Interviewer: How does a nanobody hold on to a mostly helical surface where oily side chains lie among both acids and bases? That is the problem at this site on an Rx N-terminal domain-containing protein from Solanoideae.

The target sequence: MAYGAITCLMRTIHQSMELTGCDLQPFYEKLECLRAILEKPWKATDDVEALTSLEAEITELAYSAEDMIDLVSSKVFIAQNVEERSRSMWELLFVLEQALECIDSTMKQWMATSYRMKDLKVQTYLLPVYLNML

The starting nanobody: QVQLQESGGGLVQPGGSLRLSCAASGLTFSKPLISWYRQAPGKERELVATTELGYNFEQYADSVKGRFTISRDNAKNTVSLQMNSLKPEDTAVYYCNLRTRRGDDEDDYWGQGTQVTVSS

Folding the sequences together gives this model.
Amino acid sequence: MAYGAITCLMRTIHQSMELTGCDLQPFYEKLECLRAILEKPWKATDDVEALTSLEAEITELAYSAEDMIDLVSSKVFIAQNVEERSRSMWELLFVLEQALECIDSTMKQWMATSYRMKDLKVQTYLLPVYLNML
Amino acid sequence: QVQLQESGGGLVQPGGSLRLSCAASGLTFSKPLISWYRQAPGKERELVATTELGYNFEQYADSVKGRFTISRDNAKNTVSLQMNSLKPEDTAVYYCNLRTRRGDDEDDYWGQGTQVTVSS
């Protein structure tokens, strides 16, 4: 489930901060907001097949991101000089940025499938949470 | 077209201070890695300090830790290097370097350099 996958990714980011000393808190907090959006229950009128497919995509993205973060965090940890460490830290930030962009994009599709911009009630309830992630 | 302009170099006595600036122009939609390198006569260019404009990330060469401070102004796309307690060994041409990524592509840009001379 995407909620659990994002929770695991958040834990991996926290562990990476401890291992590398990189300040990854903005990524952690962004994922926390994205996870909260997934708590919306599906309506009987929602396109269940589409929502299920999008949640599976988020799950896959989150697990793939964890694998990459672990790999690059190891590179930061074993770096032998400041230039090597700086490059590995920059790679870690890049991997996180790319992963969150993909998850964010898929989340936007999830929201569009479940919510409409013309639905003012839905917009008022969920849009402020989404905007805080930005 | 990305352009980098260093400024702030000069002649200073040992123990003195200088503040270098690097202004980037032509940069869009990027969180670049911005670094200061230096090259003394007869030596290889070496990394001095680095920062990333999107995140609070700073790294320093051991030889300058505690004496040099990198800082950034993300609104102006500028990076400064405050150099305190300068030593004759800090004499070099200082270069601003900017690296960007777009997907798998990485671009690398260099300024023209600014001379720092620490001498009695």
């Amino acid at each position: 489930m995407a909620y659990g996958a994002i929770t695991c990714l958040m834990r991996t980011i926290h562990q990476s901060m401890e291992l590398t000393g990189c300040d990854l808190q903005p990524f952690y907090e962004k994922l926390e907001c994205l996870r909260a959006i997934l708590e919306k229950p599906w309506k009987a009128t929602d396109d269940v097949e589409a929502l299920t497919s999008l949640e599976a995509e988020i799950t896959e993205l989150a697990y793939s991101a964890e694998d990459m973060i672990d790999l690059v965090s190891s590179k930061v940890f074993i770096a032998q000089n400041v230039e090597e460490r700086s490059r590995s830290m920059w790679e870690l930030l890049f991997v996180l940025e790319q992963a969150l962009e993909c998850i964010d994009s898929t989340m936007k599709q999830w929201m569009a499938t479940s919510y409409r911009m013309k639905d003012l009630k839905v917009q008022t309830y969920l849009l402020p949470v989404y905007l805080n992630m930005l | 077209q990305v352009q980098l302009q260093e400024s702030g170099g000069g002649l200073v006595q040992p123990g003195g201070s200088l503040r270098l600036s690097c202004a980037a122009s032509g940069l869009t939609f990027s969180k670049p890695l911005i670094s200061w390198y230096r090259q003394a006569p007869g030596k290889e260019r070496e990394l001095v300090a680095t920062t990333e404009l999107g995140y609070n990330f700073e790294q320093y060469a051991d030889s300058v830790k505690g004496r040099f401070t990198i800082s950034r102004d993300n609104a102006k796309n500028t990076v400064s290097l405050q150099m305190n307690s300068l030593k004759p060994e800090d004499t070099a041409v200082y270069y601003c370097n900017l690296r960007t990524r777009r997907g798998d592509d990485e671009d690398d840009y260099w300024g023209q350099g600014t001379q720092v001379t620490v001498s009695s």

Designer: Its greasy side chains need cover, while its charges need partners or water. Every structure and binding outcome here is computed, with no experimental measurement behind it. Numbering runs sequentially along each chain, without an antibody scheme, and mutations are always in the binder.

Interviewer: Binder R101, in CDR3, rests on target W90 and F94, near the positive R87. Is R101K a predicted upgrade over the starting design?

Designer: No, it's a sideways move. Lysine covers both rings and avoids the close approach to R87, without evident benefit. The starting design remains the running best.

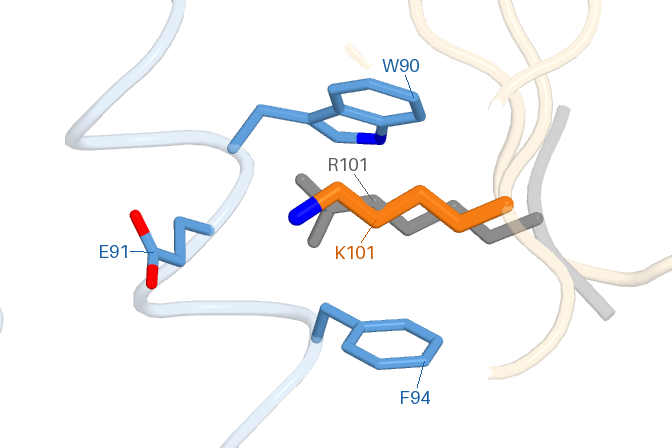
R101K beside target W90, E91 and F94, with the old side chain gray, the new one orange and target residues blue. These views use one predicted model apiece and draw its polar contacts as dashes; a bond that most other predictions lack is treated as absent in the text.

Interviewer: In CDR1, L33 touches target W90; in CDR2, Y55 touches target F27, L93 and E97; CDR3's G103 has no steady partner. Weaker or stronger with L33F+Y55Q+G103R?

Designer: Far weaker, by prediction. The model cannot place the binder reliably. Losing the tyrosine ring or crowding W90 might be responsible, but the mutations aren't separated.

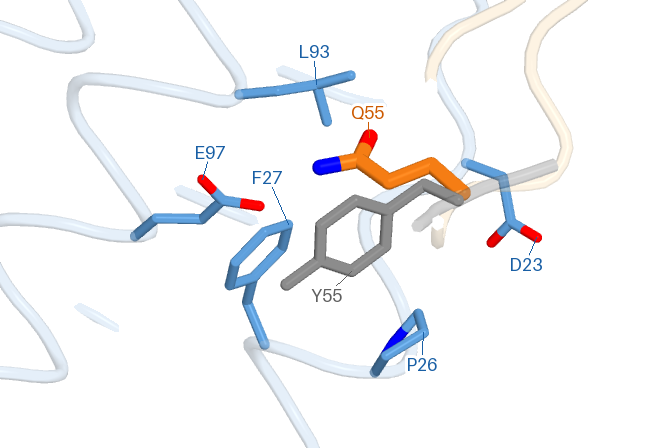
Y55Q laid onto the earlier design's pose, near target D23, P26, F27, L93 and E97.

Interviewer: CDR1's K31 forms a salt bridge with target E97, while CDR3's R102 and G103 have no lasting contacts. How is binding affected by K31L+R102D+G103R?

Designer: Positively, in the prediction, making this the running best. L31 lies against target L93, F94 and E97, and its backbone hydrogen-bonds to W90. D102 stays free and R103 grazes target F94. Covering oily surface may outweigh the lost salt bridge, though the three mutations share the credit.

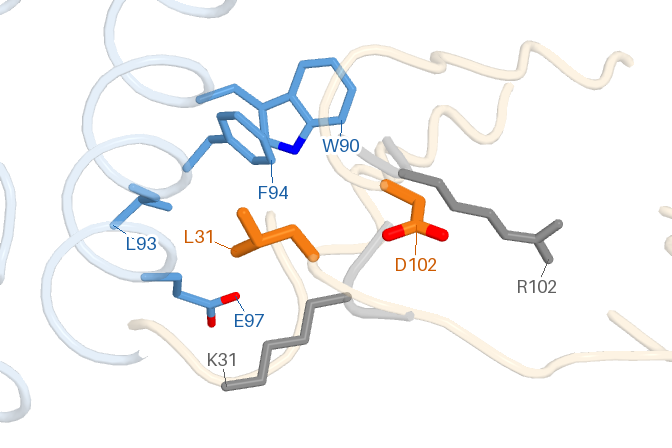
K31L and R102D, shown with target W90, L93, F94 and E97.

Interviewer: In CDR2, N56 has no steady partner and F57 touches target M89. R101 still covers the target's two rings. Does binding survive N56P+F57L+R101K intact?

Designer: No, it's predicted to weaken. L57 adds target L93 and K101 keeps both rings, but binder E52 loses L93 and Y55 loses a hydrogen bond to target E97. Proline makes no steady contact and may distort the loop.

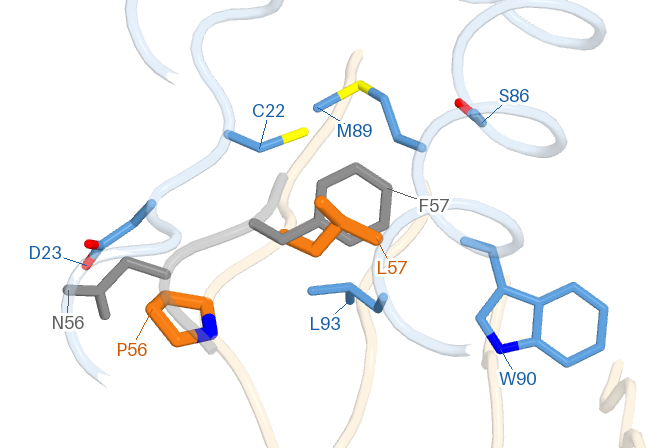
F57L and N56P, shown with target C22, D23, S86, M89, W90 and L93.

Interviewer: CDR3's T100 only brushes target W90. Would the binder bind better or worse after T100H?

Designer: Much worse, apparently, with no dependable computed pose. So faint a contact doesn't explain that; perhaps threonine supports the loop's shape.

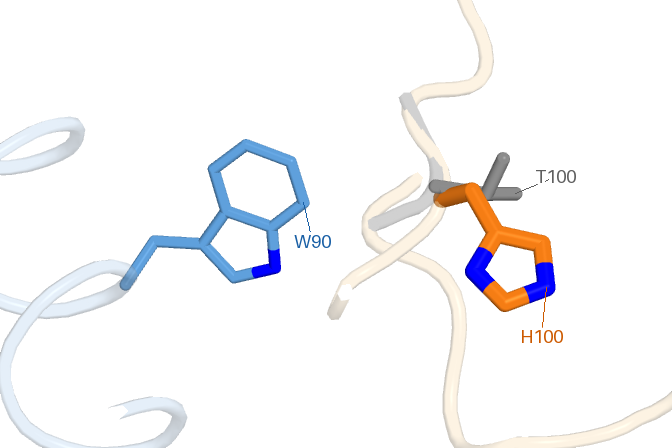
T100H laid onto the earlier design's pose, beside target W90.

Interviewer: CDR3's R99 leans on target W90, close to the like charge of R87. Is R99L an upgrade over the running best?

Designer: No, predicted binding is about level, so arginine stays. Leucine touches both R87 and W90. Removing the repulsion seems to buy little.

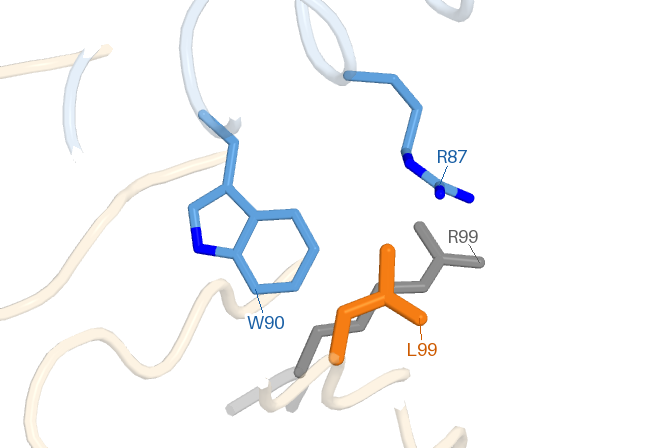
R99L beside target R87 and W90.

Interviewer: CDR2's E52 touches target L93, T100 skims target W90, and R101 covers W90 and F94. Weaker or stronger with E52D+T100L+R101E?

Designer: Far weaker in the model, which finds no convincing placement. Replacing T100 again is one suspect, and an acid against the target's aromatic rings is another.

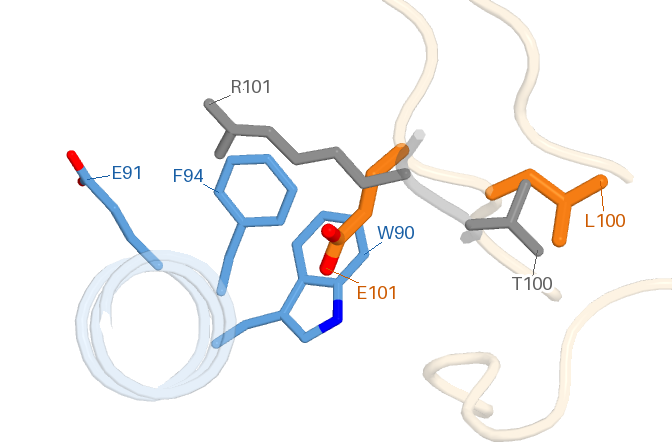
R101E and T100L laid onto the earlier design's pose, near target W90, E91 and F94.

Interviewer: CDR2's G54 has no stable contact, F57 meets target M89, and R101 meets target W90 and F94. How is binding affected by G54K+F57L+R101K?

Designer: Positively, as computed, and this becomes the running best. K54 forms a salt bridge with target E97, L57 spans M89 and L93, and K101 keeps both rings. Binder Q59 shifts its packing from target R85 to S86. The same two companions fared worse with N56P, so the new bridge, and sparing N56, plausibly make the difference.

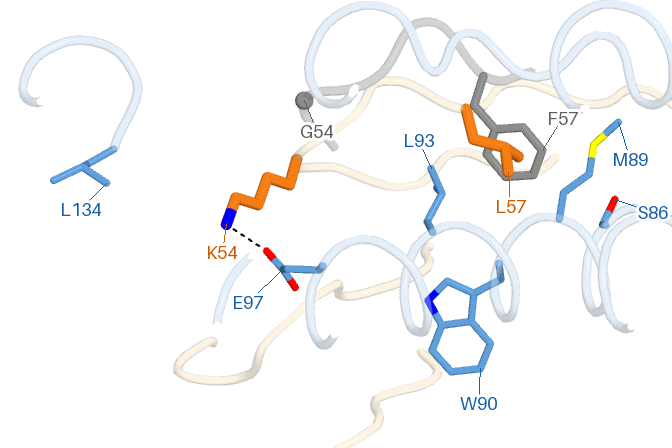
F57L and G54K, shown with target S86, M89, W90, L93, E97 and L134.

Interviewer: Y55 sits against target F27 and L93 and hydrogen-bonds to E97. Does binding survive Y55D intact?

Designer: No, the prediction weakens sharply. Aspartate loses those contacts and only grazes target D23, while binder Q59 slips off target S86. A short acid presumably can neither cover the oily patch nor suit its acidic neighbors.

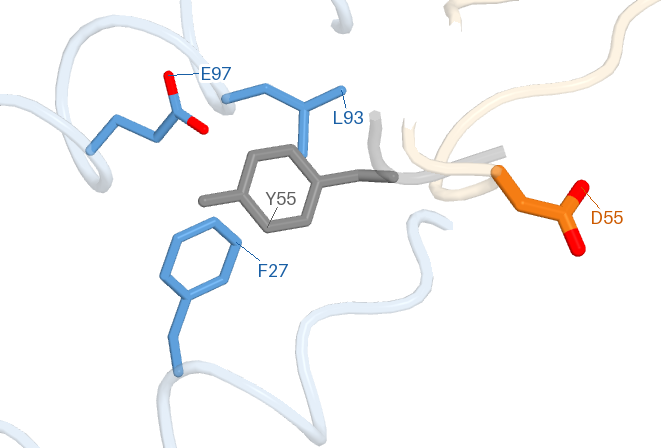
Y55D beside target F27, L93 and E97.

Interviewer: R99 now touches both target R87 and W90, still with like charges close together. Better or worse after R99L in this setting?

Designer: Neither, it should be similar. Leucine keeps both contacts, suggesting that arginine's hydrocarbon stem does the useful work. R99 stays.

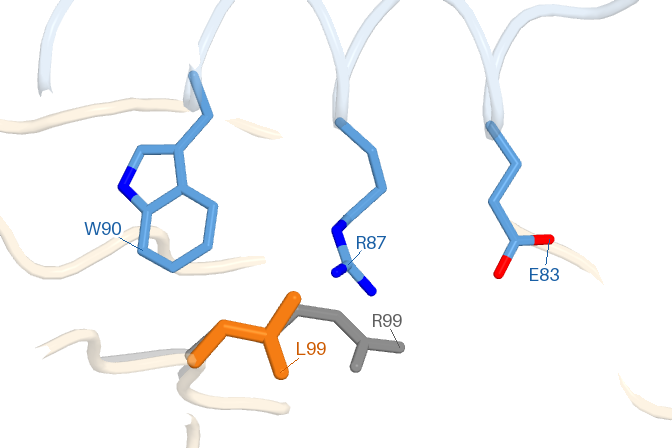
R99L beside target E83, R87 and W90.

Interviewer: E52 still rests on target L93. Is E52A an upgrade over the running best?

Designer: No, it's a predicted sideways move, and we keep glutamate. Alanine hardly reaches L93, so that contact probably contributes little.

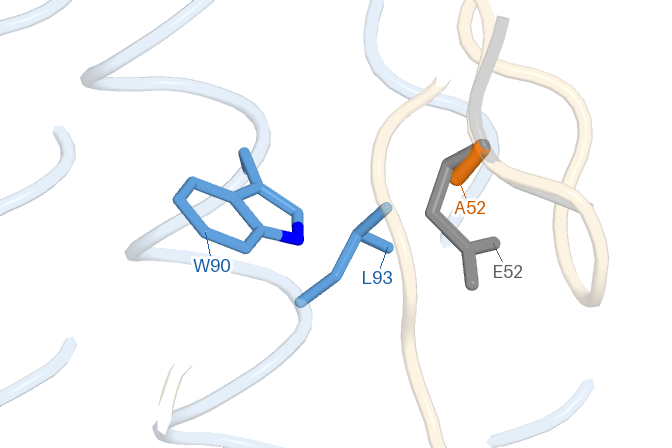
E52A beside target W90 and L93.

Interviewer: L31 covers target L93, F94 and E97, CDR2's T50 brushes target S86, and R99 meets target R87 and W90. Weaker or stronger with L31Q+T50N+R99W?

Designer: Weaker, the model says. Q31 hydrogen-bonds to E97, N50 does so to S86, and W99 keeps arginine's partners. But Q31 leaves L93 and F94 for W90, and binder K101 loses F94 and nears the positive target K75. The new hydrogen bonds may not repay the lost oily contacts.

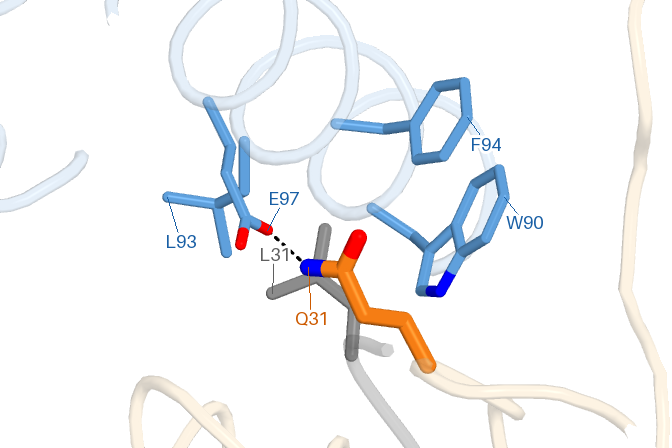
L31Q beside target W90, L93, F94 and E97.

Interviewer: With L31 and R99 holding those same partners, and L57 on target M89 and L93, how is binding affected by L31Q+L57V+R99E?

Designer: Very negatively, in the prediction. E99 gains a salt bridge to target R87, but binder E106 loses its own, and framework Y37 loses its hydrogen bond to target E83. V57 trades M89 for target C22, while Q31 hydrogen-bonds to target E97 and nearby backbone. The new acid may merely displace an existing partner, though no mutation is isolated.

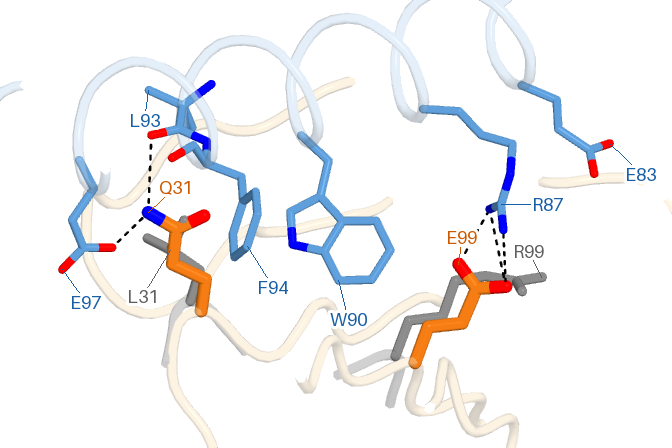
L31Q and R99E, shown with target E83, R87, W90, L93, F94 and E97.

Interviewer: K101 lies across target W90 and F94. Does binding survive the reversal, K101R, intact?

Designer: Yes, intact and essentially unchanged, as modelled. Arginine touches the same rings, so either long, positive side chain seems adequate. Lysine stays.

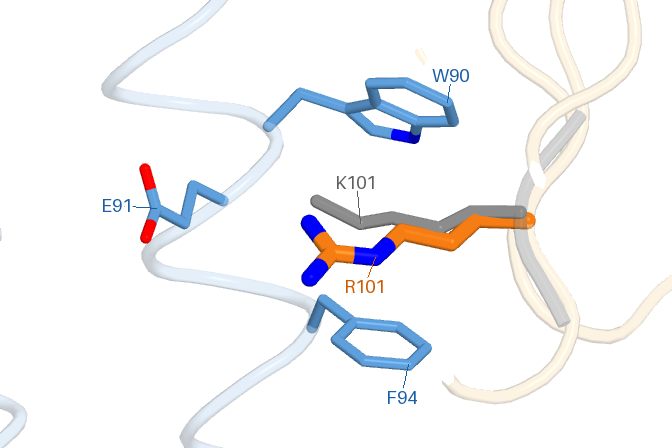
K101R beside target W90, E91 and F94.

Interviewer: L33 touches target W90, K54 pairs with target E97, and R99 meets target R87 and W90. Better or worse after L33Y+K54Q+R99Q?

Designer: Far worse, apparently, with no trustworthy predicted arrangement. Glutamine cannot form K54's salt bridge, and both variants with a ring at binder position 33 lose the pose. Crowding is plausible, but both carry other mutations.

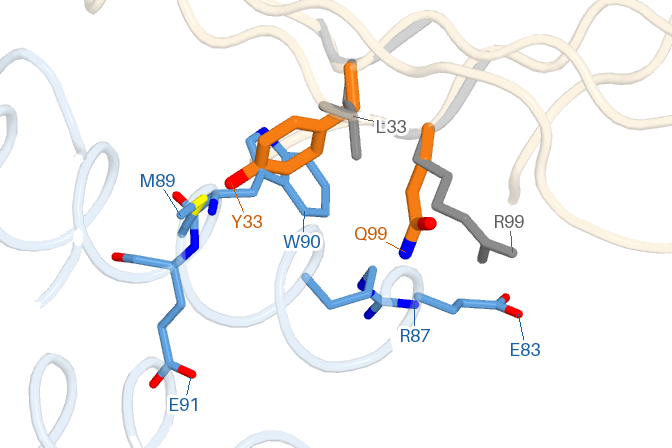
L33Y and R99Q laid onto the earlier design's pose, near target E83, R87, M89, W90 and E91.

Interviewer: CDR1's S30 skims target E97, L31 covers target L93, F94 and E97, and T100 skims target W90. Is S30Y+L31R+T100D an upgrade?

Designer: No, it's a predicted downgrade. R31 makes a salt bridge with E97 and touches W90 and F94, but leaves L93. Y30 only brushes target F94, Q98 and E101, and D100 remains marginal. Giving up leucine or threonine could explain it.

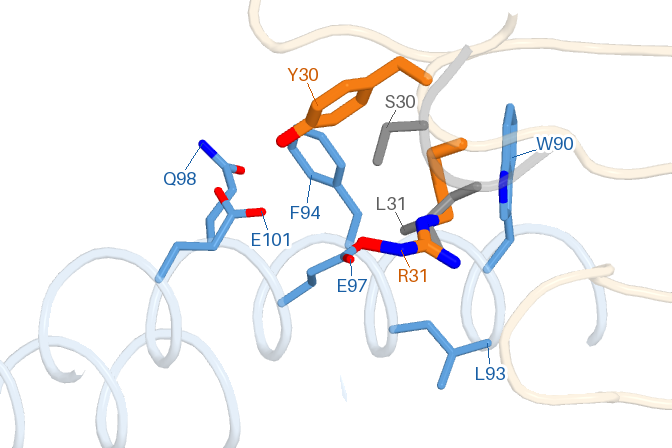
L31R and S30Y, shown with target W90, L93, F94, E97, Q98 and E101.

Interviewer: CDR1's P32 has no steady hold on the target. Weaker or stronger with P32N?

Designer: Stronger, by prediction, and it becomes the running best. Asparagine itself scarcely meets target W90, but binder E52 moves from target L93 to hydrogen-bond with W90, whose bond to the L31 backbone disappears. Binder N56 gains a hydrogen bond to target D23. Removing proline's constraint may let the loops settle differently.

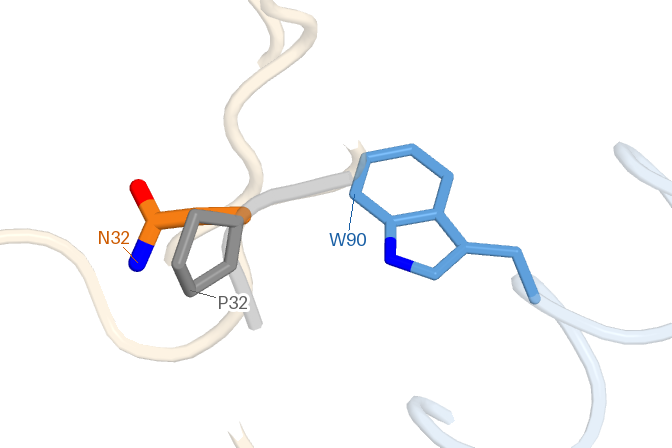
P32N beside target W90.

Interviewer: N32 and T100 both brush target W90, and N56 hydrogen-bonds to target D23. How is binding affected by N32Y+N56D+T100Y?

Designer: Negatively, the model suggests. Neither tyrosine does more than graze W90, and binder E52 retreats from W90 to target L93. D56 replaces a hydrogen bond with two acids close together, a likely part of the cost.

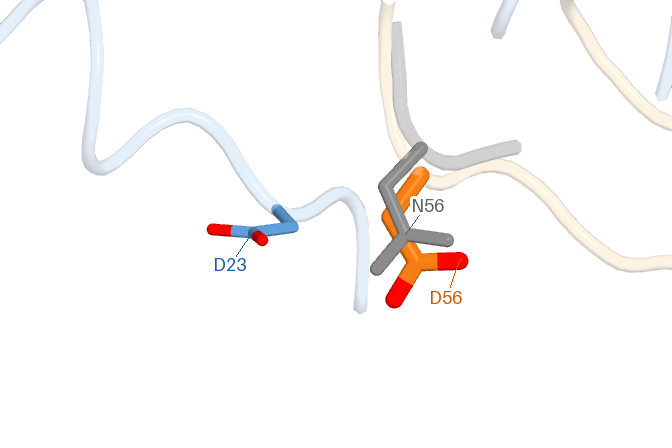
N56D beside target D23.

Interviewer: Which design comes out best overall?

Designer: The one carrying K31L+P32N+G54K+F57L+R101K+R102D+G103R. It has a confidently modelled interface and is predicted to bind far better than the start.

Its sequence: QVQLQESGGGLVQPGGSLRLSCAASGLTFSLNLISWYRQAPGKERELVATTELKYNLEQYADSVKGRFTISRDNAKNTVSLQMNSLKPEDTAVYYCNLRTKDRDDEDDYWGQGTQVTVSS

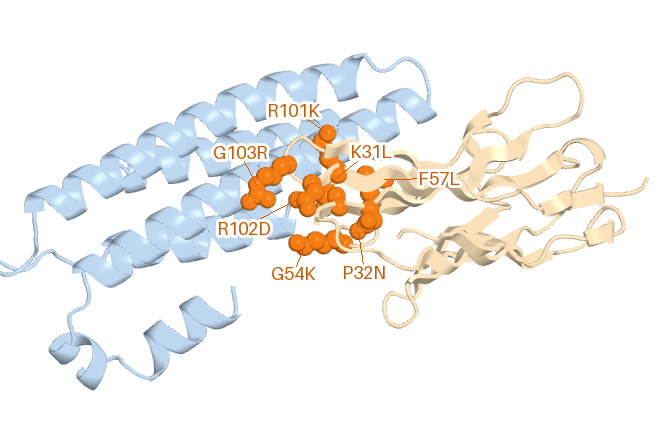
The whole final complex, with the target pale blue, the binder pale orange and side chains that differ from the start as orange spheres.

Interviewer: What does this target want from a binder?

Designer: The predictions favor hydrophobic cover over target M89, W90, L93 and F94, supplied by binder leucines at 31, 33 and 57 and lysine or arginine at 101. Binder Y55 has the clearest individual support, reaching target F27, L93 and E97. Binder position 99 accepts arginine or leucine, and asparagine is preferred to proline at 32.

Around that core, they favor matched polar partners: binder K54 and S30 with target E97, binder N56 with target D23, and binder E106 with target R87. Binder Y37 and Q59 hydrogen-bond to target E83 and R85, though neither is varied.

They argue against aspartate at binder position 55 and histidine at 100. More tentatively, since the mutations come in groups, avoid other replacements for T100, rings at 33, polar side chains at 31, and proline or an acid at 56.